# Designing a minibinder against a bS18 acetyltransferase

Target, the [ribosomal protein bS18]-alanine N-acetyltransferase from Rhodospirillales: MTTIIDATPAHAGVIAALHEMSFDASGDHWDEKSVAEILAMPGAFGLLIDIDGQPAGFILARLAADEAEIISIGIVEQARRQGLASDLLAAVRQRVQAKESRHLFLEVATDNSGAEAFYVSHGFKACGRRKDYYRRKNGRVDALVMRLEPVD

Starting binder, 93 residues: SVLVFEQVDLDAESVLRVLEEHGVEVPPELRAAVEEIIADVRRTRADYEVFVSLRLYSDGTGPLSVDIHADNGHPVLLQVYKSRGSELLRRAN

Computed backbone of the complex, before any changes:
Amino acid sequence: MTTIIDATPAHAGVIAALHEMSFDASGDHWDEKSVAEILAMPGAFGLLIDIDGQPAGFILARLAADEAEIISIGIVEQARRQGLASDLLAAVRQRVQAKESRHLFLEVATDNSGAEAFYVSHGFKACGRRKDYYRRKNGRVDALVMRLEPVD
Amino acid sequence: SVLVFEQVDLDAESVLRVLEEHGVEVPPELRAAVEEIIADVRRTRADYEVFVSLRLYSDGTGPLSVDIHADNGHPVLLQVYKSRGSELLRRAN
């Protein structure tokens, strides 16, 4: 049984662990302190998704003025390809619509074609680029900025 | 309107210069808010490298986003200002 719940500050450690399991290449994960700081930002919120009571993924997002941003989304490897990321994204989109936000933004590393394809399949379109945004072992990687327009 | 993305130094004058270059009106309260945010980040994040990214609309009609982040993409601070003049300038965070 798949369950989505709102994250509380007590979930910062769980989210940090899920982030590490999702982004454990060359230091791309965030620690508990960083996640706690994100959850404390005005307009920020998180969702957790469980399968049969086991944490399987998370999404961090925030609302700011009439805009929204996906800060991070991650699904543990063994739970991928089950629609969990789509379920989390749909839950965030409902929150964005309820708050009258007009645009949903995100950044994705240009070397992460899987994530980019996922967002394109959900209607996101490239709208900008941030040079040298992410650190890698052998240099830096650009972020592709993507935006989902208000839907009908 | 066209979105513009700029990266600048962690320094208020660099942020303000980019705003002026794109024709964004910078009233006194926006100037003070930018200066305060930069000073706060310098004070609280002196122990690691951070980057400043701006997102704005080329005609100055939409929100201004000041995104300060670490080199692993960790958001340190995001400040969003409405573009409807100084009286409607609202801090999102």

The target site includes a strand surface bearing E67, F105, C127, R130 and Y133, and a helix and loop region around W30 and I38. Every structure and binding outcome here is computed, with nothing measured experimentally. Each mutant is made from the running best and compared with it.

## The strands facing F105, R130 and Y133

What does L3A do in the binder's first strand?

Prediction: The mutant ranks lower. L3 rests against the target's F105 and C127, and with alanine the binder has no reliable placement. A methyl group is probably too short to cover this nonpolar patch.

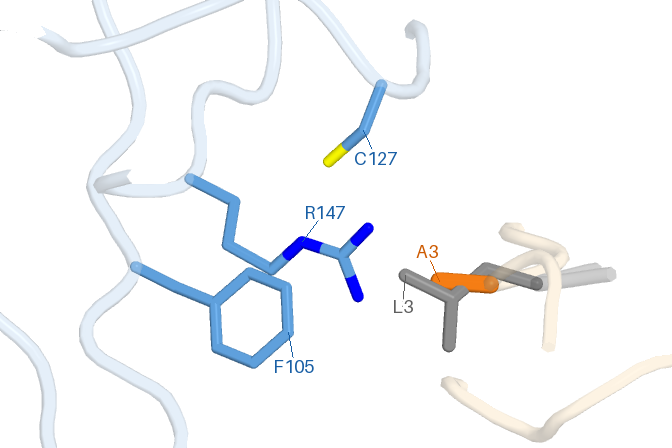
L3A beside target F105, C127 and R147, with the old side chain gray, the new one orange and target residues blue. Here and below, any dashes link polar atoms that lie close in one sampled model; the text goes by what most predictions agree on, which may be fewer bonds.

How does L54Q, in the second strand, compare?

Prediction: A much weaker binder is expected. L54 only grazes the target's R130, so its contacts do not explain why the mutant's position becomes uncertain. A polar glutamine may disturb the binder's own core.

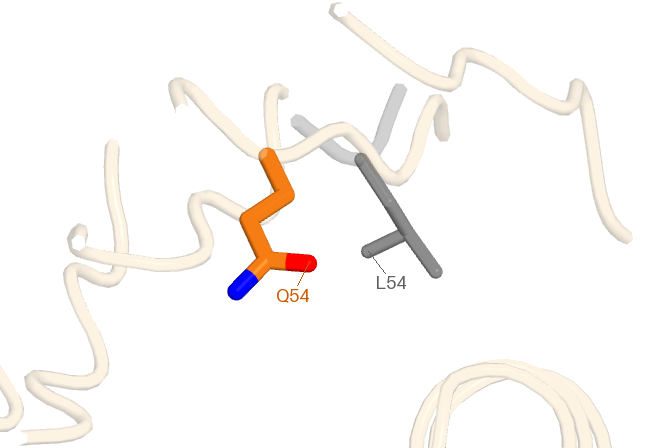
L54Q laid onto the earlier pose, with no target residue close enough to draw.

What follows from Q7W in the first strand?

Prediction: It ranks far lower. Q7 lightly brushes the target's R130 and K131, and the tryptophan mutant finds no settled pose. The large ring may fit poorly beside these charged side chains.

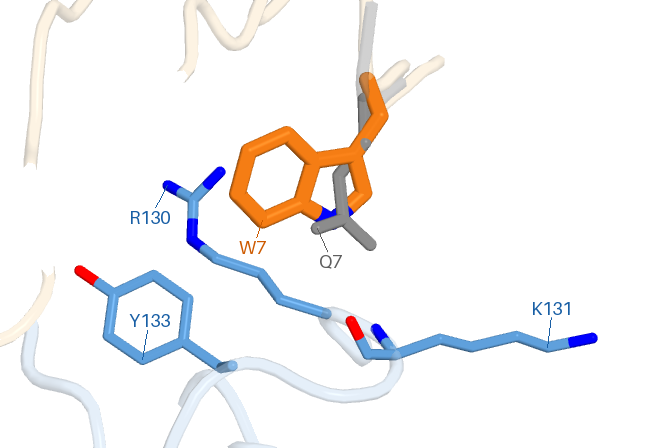
Q7W laid onto the earlier pose, near target R130, K131 and Y133.

What is the effect of H69I in the third strand?

Prediction: This mutant is expected to be a weaker binder. H69 lies against the target's Y133, while isoleucine leaves the docking in doubt. A flat, polar ring plausibly suits the tyrosine better than a branched hydrocarbon does.

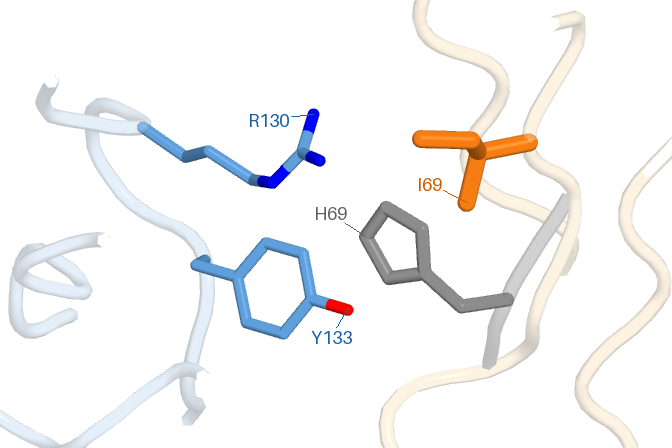
H69I laid onto the earlier pose, near target R130 and Y133.

How does F5M/S53G/R55E fare across the first two strands?

Prediction: It ranks far lower, with no dependable arrangement of the complex. Binder F5 covers the target's C127, G128, R130 and V145, and S53 touches R130. Binder R55 leans on target F105 and forms a salt bridge with E67, which glutamate would be likely to repel. Any or all of the mutations could be responsible.

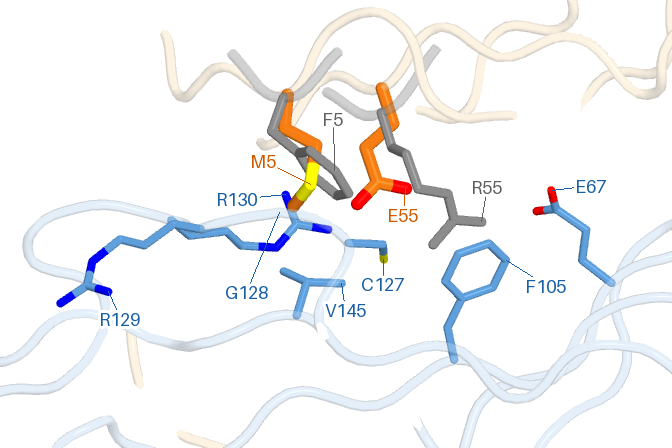
F5M and R55E laid onto the earlier pose, near target E67, F105, C127, R130 and V145.

## The second helix, loops and nearby strands

What happens with A33R/H69R/N72D, in the second helix, third strand and following loop?

Prediction: The mutant is expected to be a far weaker binder. Its placement is unresolved. Binder A33 has no lasting target contact, N72 skims the target's G27, W30 and Y134, and H69 meets Y133. Losing the histidine ring again may matter, but the three effects cannot be separated.

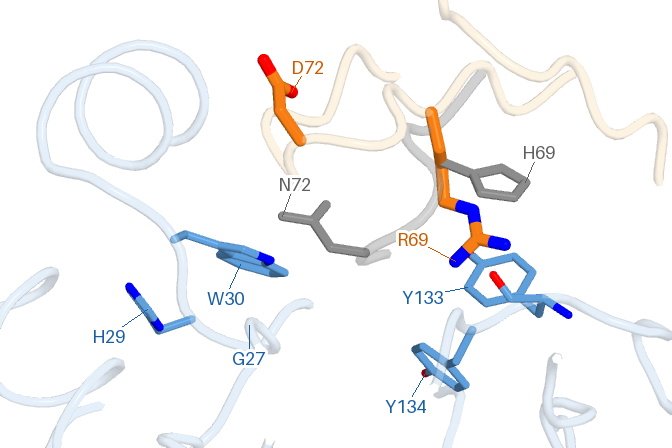
N72D and H69R laid onto the earlier pose, near target G27, W30, Y133 and Y134.

Where does L3I/R45Q/A92S, in the first strand and two loops, rank?

Prediction: It ranks about level with the running best, which is retained. Binder I3 meets the target's R147 in place of F105 and C127. Q45 gives up a salt bridge to target E37 but also removes a positive charge near K33, and S92 loses a faint contact with target A65. Isoleucine may preserve useful bulk that alanine lacks, though the accompanying mutations blur that comparison.

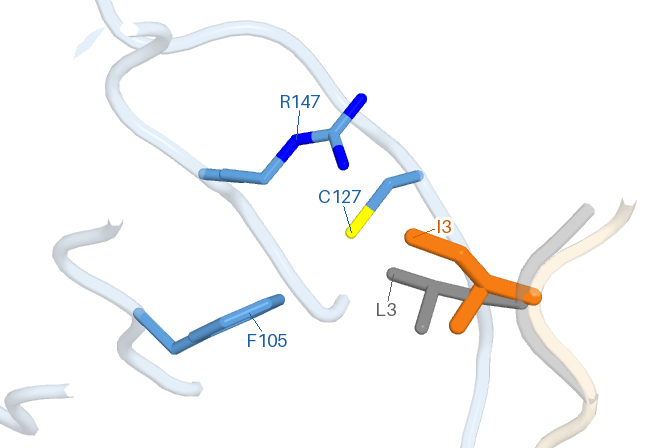
L3I beside target F105, C127 and R147.

What does L77G do in the fourth strand?

Prediction: It is expected to be a stronger binder and becomes the running best. L77 has no consistent target contact, and G77 only just reaches the target's M41 and R62. Elsewhere, binder D47 gains a salt bridge to target K33 and L54 a backbone hydrogen bond to R130, while D71 stops resting against R135. The benefit seems indirect, perhaps from letting the binder settle differently.

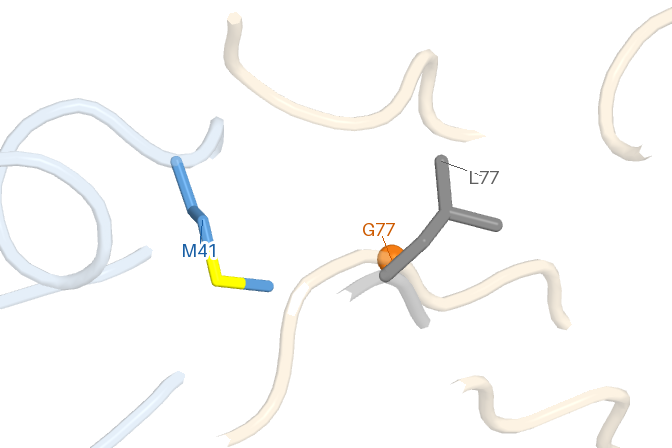
L77G beside target M41.

With G77 in place, how does F5S/Y57R/N72D compare?

Prediction: It ranks far lower and has no well-defined pose. The binder loses the F5 ring that covers target C127, G128, R130 and V145, along with the Y57 hydroxyl that can hydrogen-bond to R147. In the running best, N72 also makes a backbone hydrogen bond to target W30. This mutant alone cannot assign the blame.

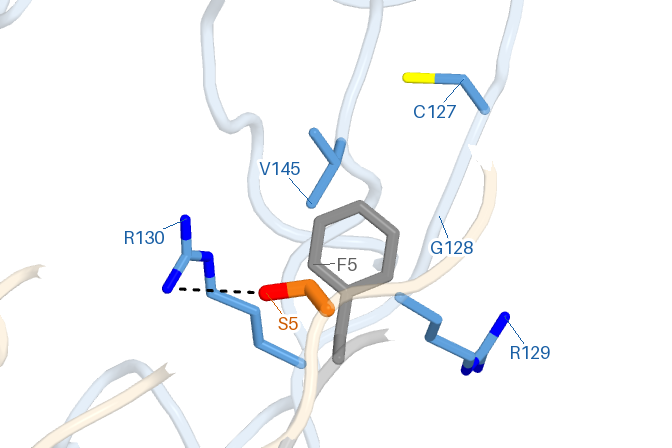
F5S beside target C127, G128, R129, R130 and V145.

## The second strand and its surroundings

What comes of S53G/R55D/A92N, in the second strand and the tail?

Prediction: A much weaker binder is expected. The complex cannot be placed with confidence. Binder A92 makes no regular contact, but glycine removes the S53 side chain beside target R130, and aspartate reverses the charge that R55 offers to E67. This resembles the earlier S53G/R55E combination, though neither separates the two positions.

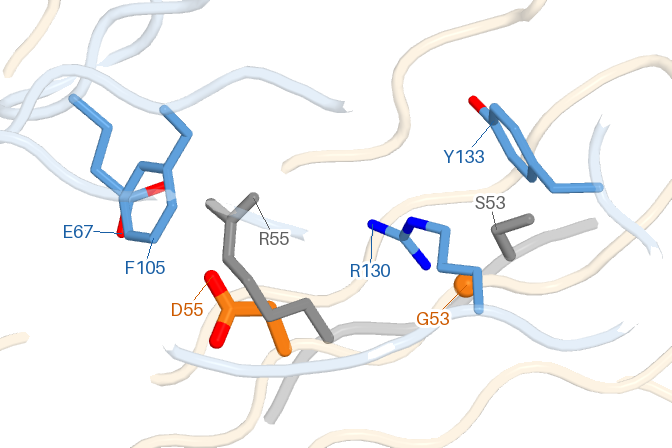
R55D and S53G laid onto the earlier pose, near target E67, F105, R130 and Y133.

How does T44S/S53D/R90E fare?

Prediction: Its rank is essentially unchanged, and it is not carried forward. Binder D53 touches the target's Y133 as well as R130. Helix position 44 stays clear of the target, and E90 loses a slight contact with target P42. Binder F51 now meets target R140, while the D47 bridge to K33 disappears, so gains and losses may cancel.

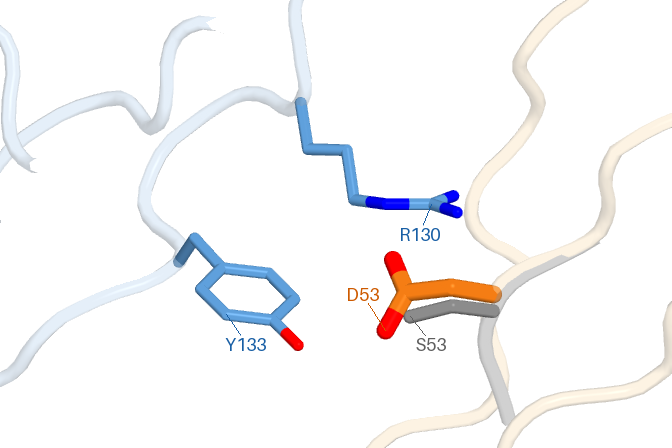
S53D beside target R130 and Y133.

What does Y57R do by itself?

Prediction: It ranks lower. Binder Y57 hydrogen-bonds to the target's R147, and with arginine the pose becomes uncertain. In this background, the mutation probably trades that bond for repulsion between two positive side chains.

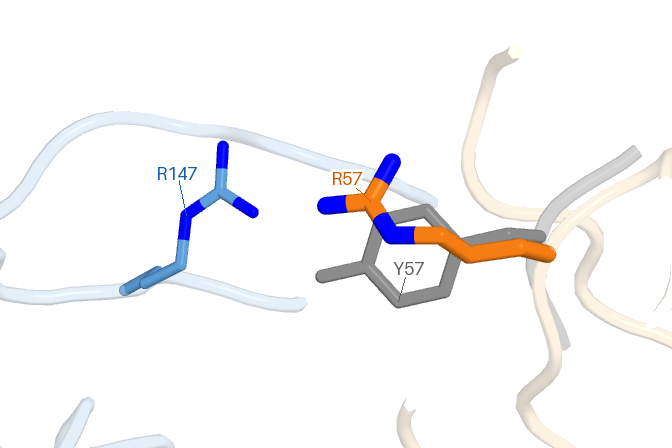
Y57R beside target R147.

What is the result of R45Q/Y57F/P75N, in the second strand and two loops?

Prediction: The mutant is expected to be a far weaker binder, and no clear docking emerges. Binder R45 can no longer bridge to target E37, and phenylalanine lacks the hydroxyl for bonding to R147. P75 nestles among the target's W30, I38, M41 and I71, a nonpolar cluster likely to suit asparagine poorly. None of these losses is tested separately.

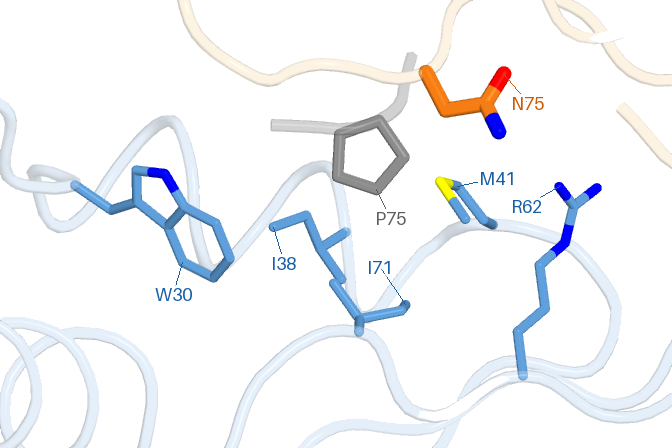
P75N beside target W30, I38, M41, R62 and I71.

## Along the binder's strands

How does F5S fare alone?

Prediction: It ranks far lower, with the binder's position left undetermined. A small, polar serine presumably cannot replace the ring spanning the target's C127, G128, R130 and V145. This mutation could by itself account for the drop with F5S/Y57R/N72D.

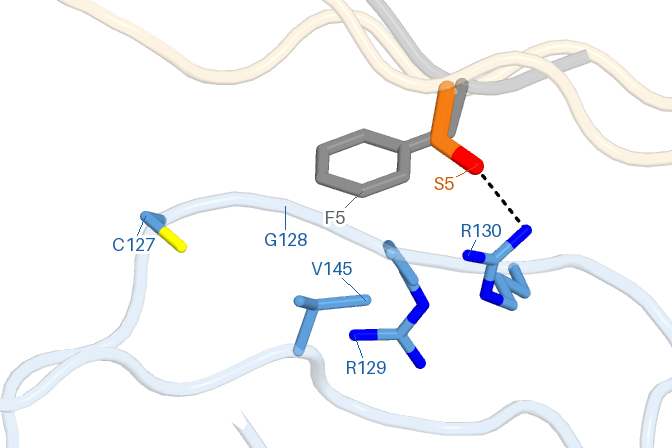
F5S beside target C127, G128, R129, R130 and V145.

And S53D alone?

Prediction: It is expected to bind about as well as the running best, which stays. Binder D53 keeps serine's contact with target R130 and adds a salt bridge. The cost of stripping water from the charges may offset their attraction.

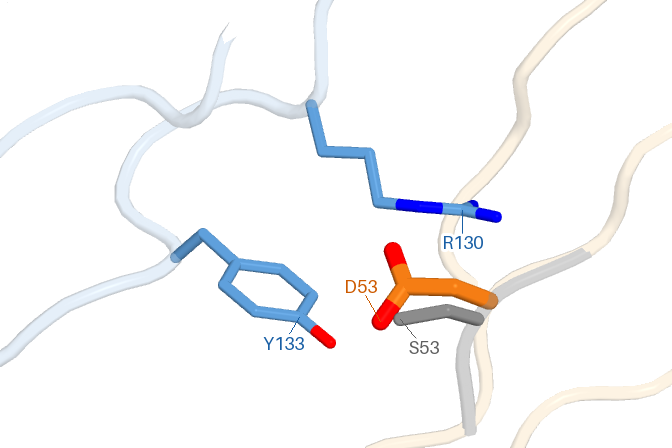
S53D beside target R130 and Y133.

What does S53D/Y57R/P63V do in the second and third strands?

Prediction: It ranks far higher and becomes the running best. Binder D53 bridges to target R130. R57, replacing tyrosine's bond to R147, forms salt bridges with the target's D66 and E67 and lies against H103. V63 has only glancing contact with E67, where proline sat closely.

Elsewhere, binder E49 gains bridges to target R135 and R140, and Q7 settles against R130. Binder L3 leaves target C127, and the R45 and D47 bridges to E37 and K33 are lost. Since S53D alone is neutral and Y57R alone ranks lower, context matters. Valine may let the strand adjust so that R57 reaches the acidic patch, but P63V is never tested alone, so the credit belongs to the combination.

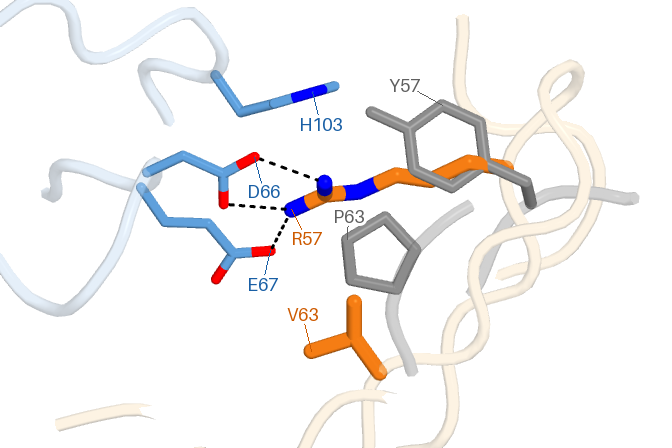
Y57R and P63V near target D66, E67 and H103, with the old binder laid onto the new pose.

What does V4A do in the first strand?

Prediction: The rank stays about the same, and the running best keeps V4. Neither side chain makes a persistent contact with the target, which fits the lack of effect.

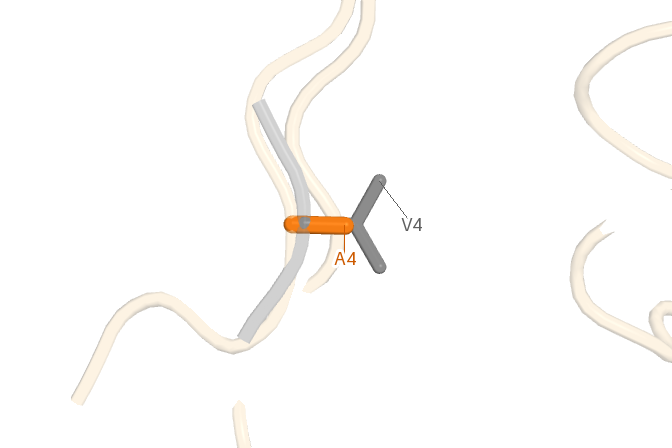
V4A, with no target residue close enough to draw.

## What this target wants

The overall best carries S53D/Y57R/P63V/L77G, ranks far higher than the start and has a confidently predicted interface.

Final binder: SVLVFEQVDLDAESVLRVLEEHGVEVPPELRAAVEEIIADVRRTRADYEVFVDLRLRSDGTGVLSVDIHADNGHPVGLQVYKSRGSELLRRAN

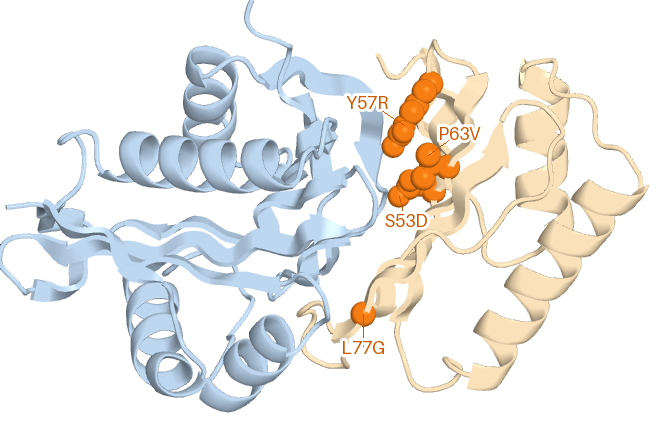
The whole final complex, with the target pale blue, the binder pale orange and side chains that differ from the start as orange spheres.

The predictions favor a large nonpolar side chain, here phenylalanine, at binder position 5 over the target's C127, G128 and V145. They also favor histidine at 69 against target Y133, glutamine at 7 beside R130 and K131, leucine at 54 and glycine at 77. Binder H74 and P75 cover the target's W30 and I38, though neither is tested alone.

Charges follow the target's surface in the favored model. Binder R55 and R57 face target E67, with R57 and K82 reaching D66, while the acidic E49, D53 and D67 meet the target's arginines. R57 is favored only in the company of D53 and V63.

The predictions argue against shrinking binder positions 3 or 5, or introducing tryptophan at 7, glutamine at 54 or isoleucine at 69. On evidence from combined mutations only, they also disfavor an acid at 55 together with glycine at 53, and asparagine at 75.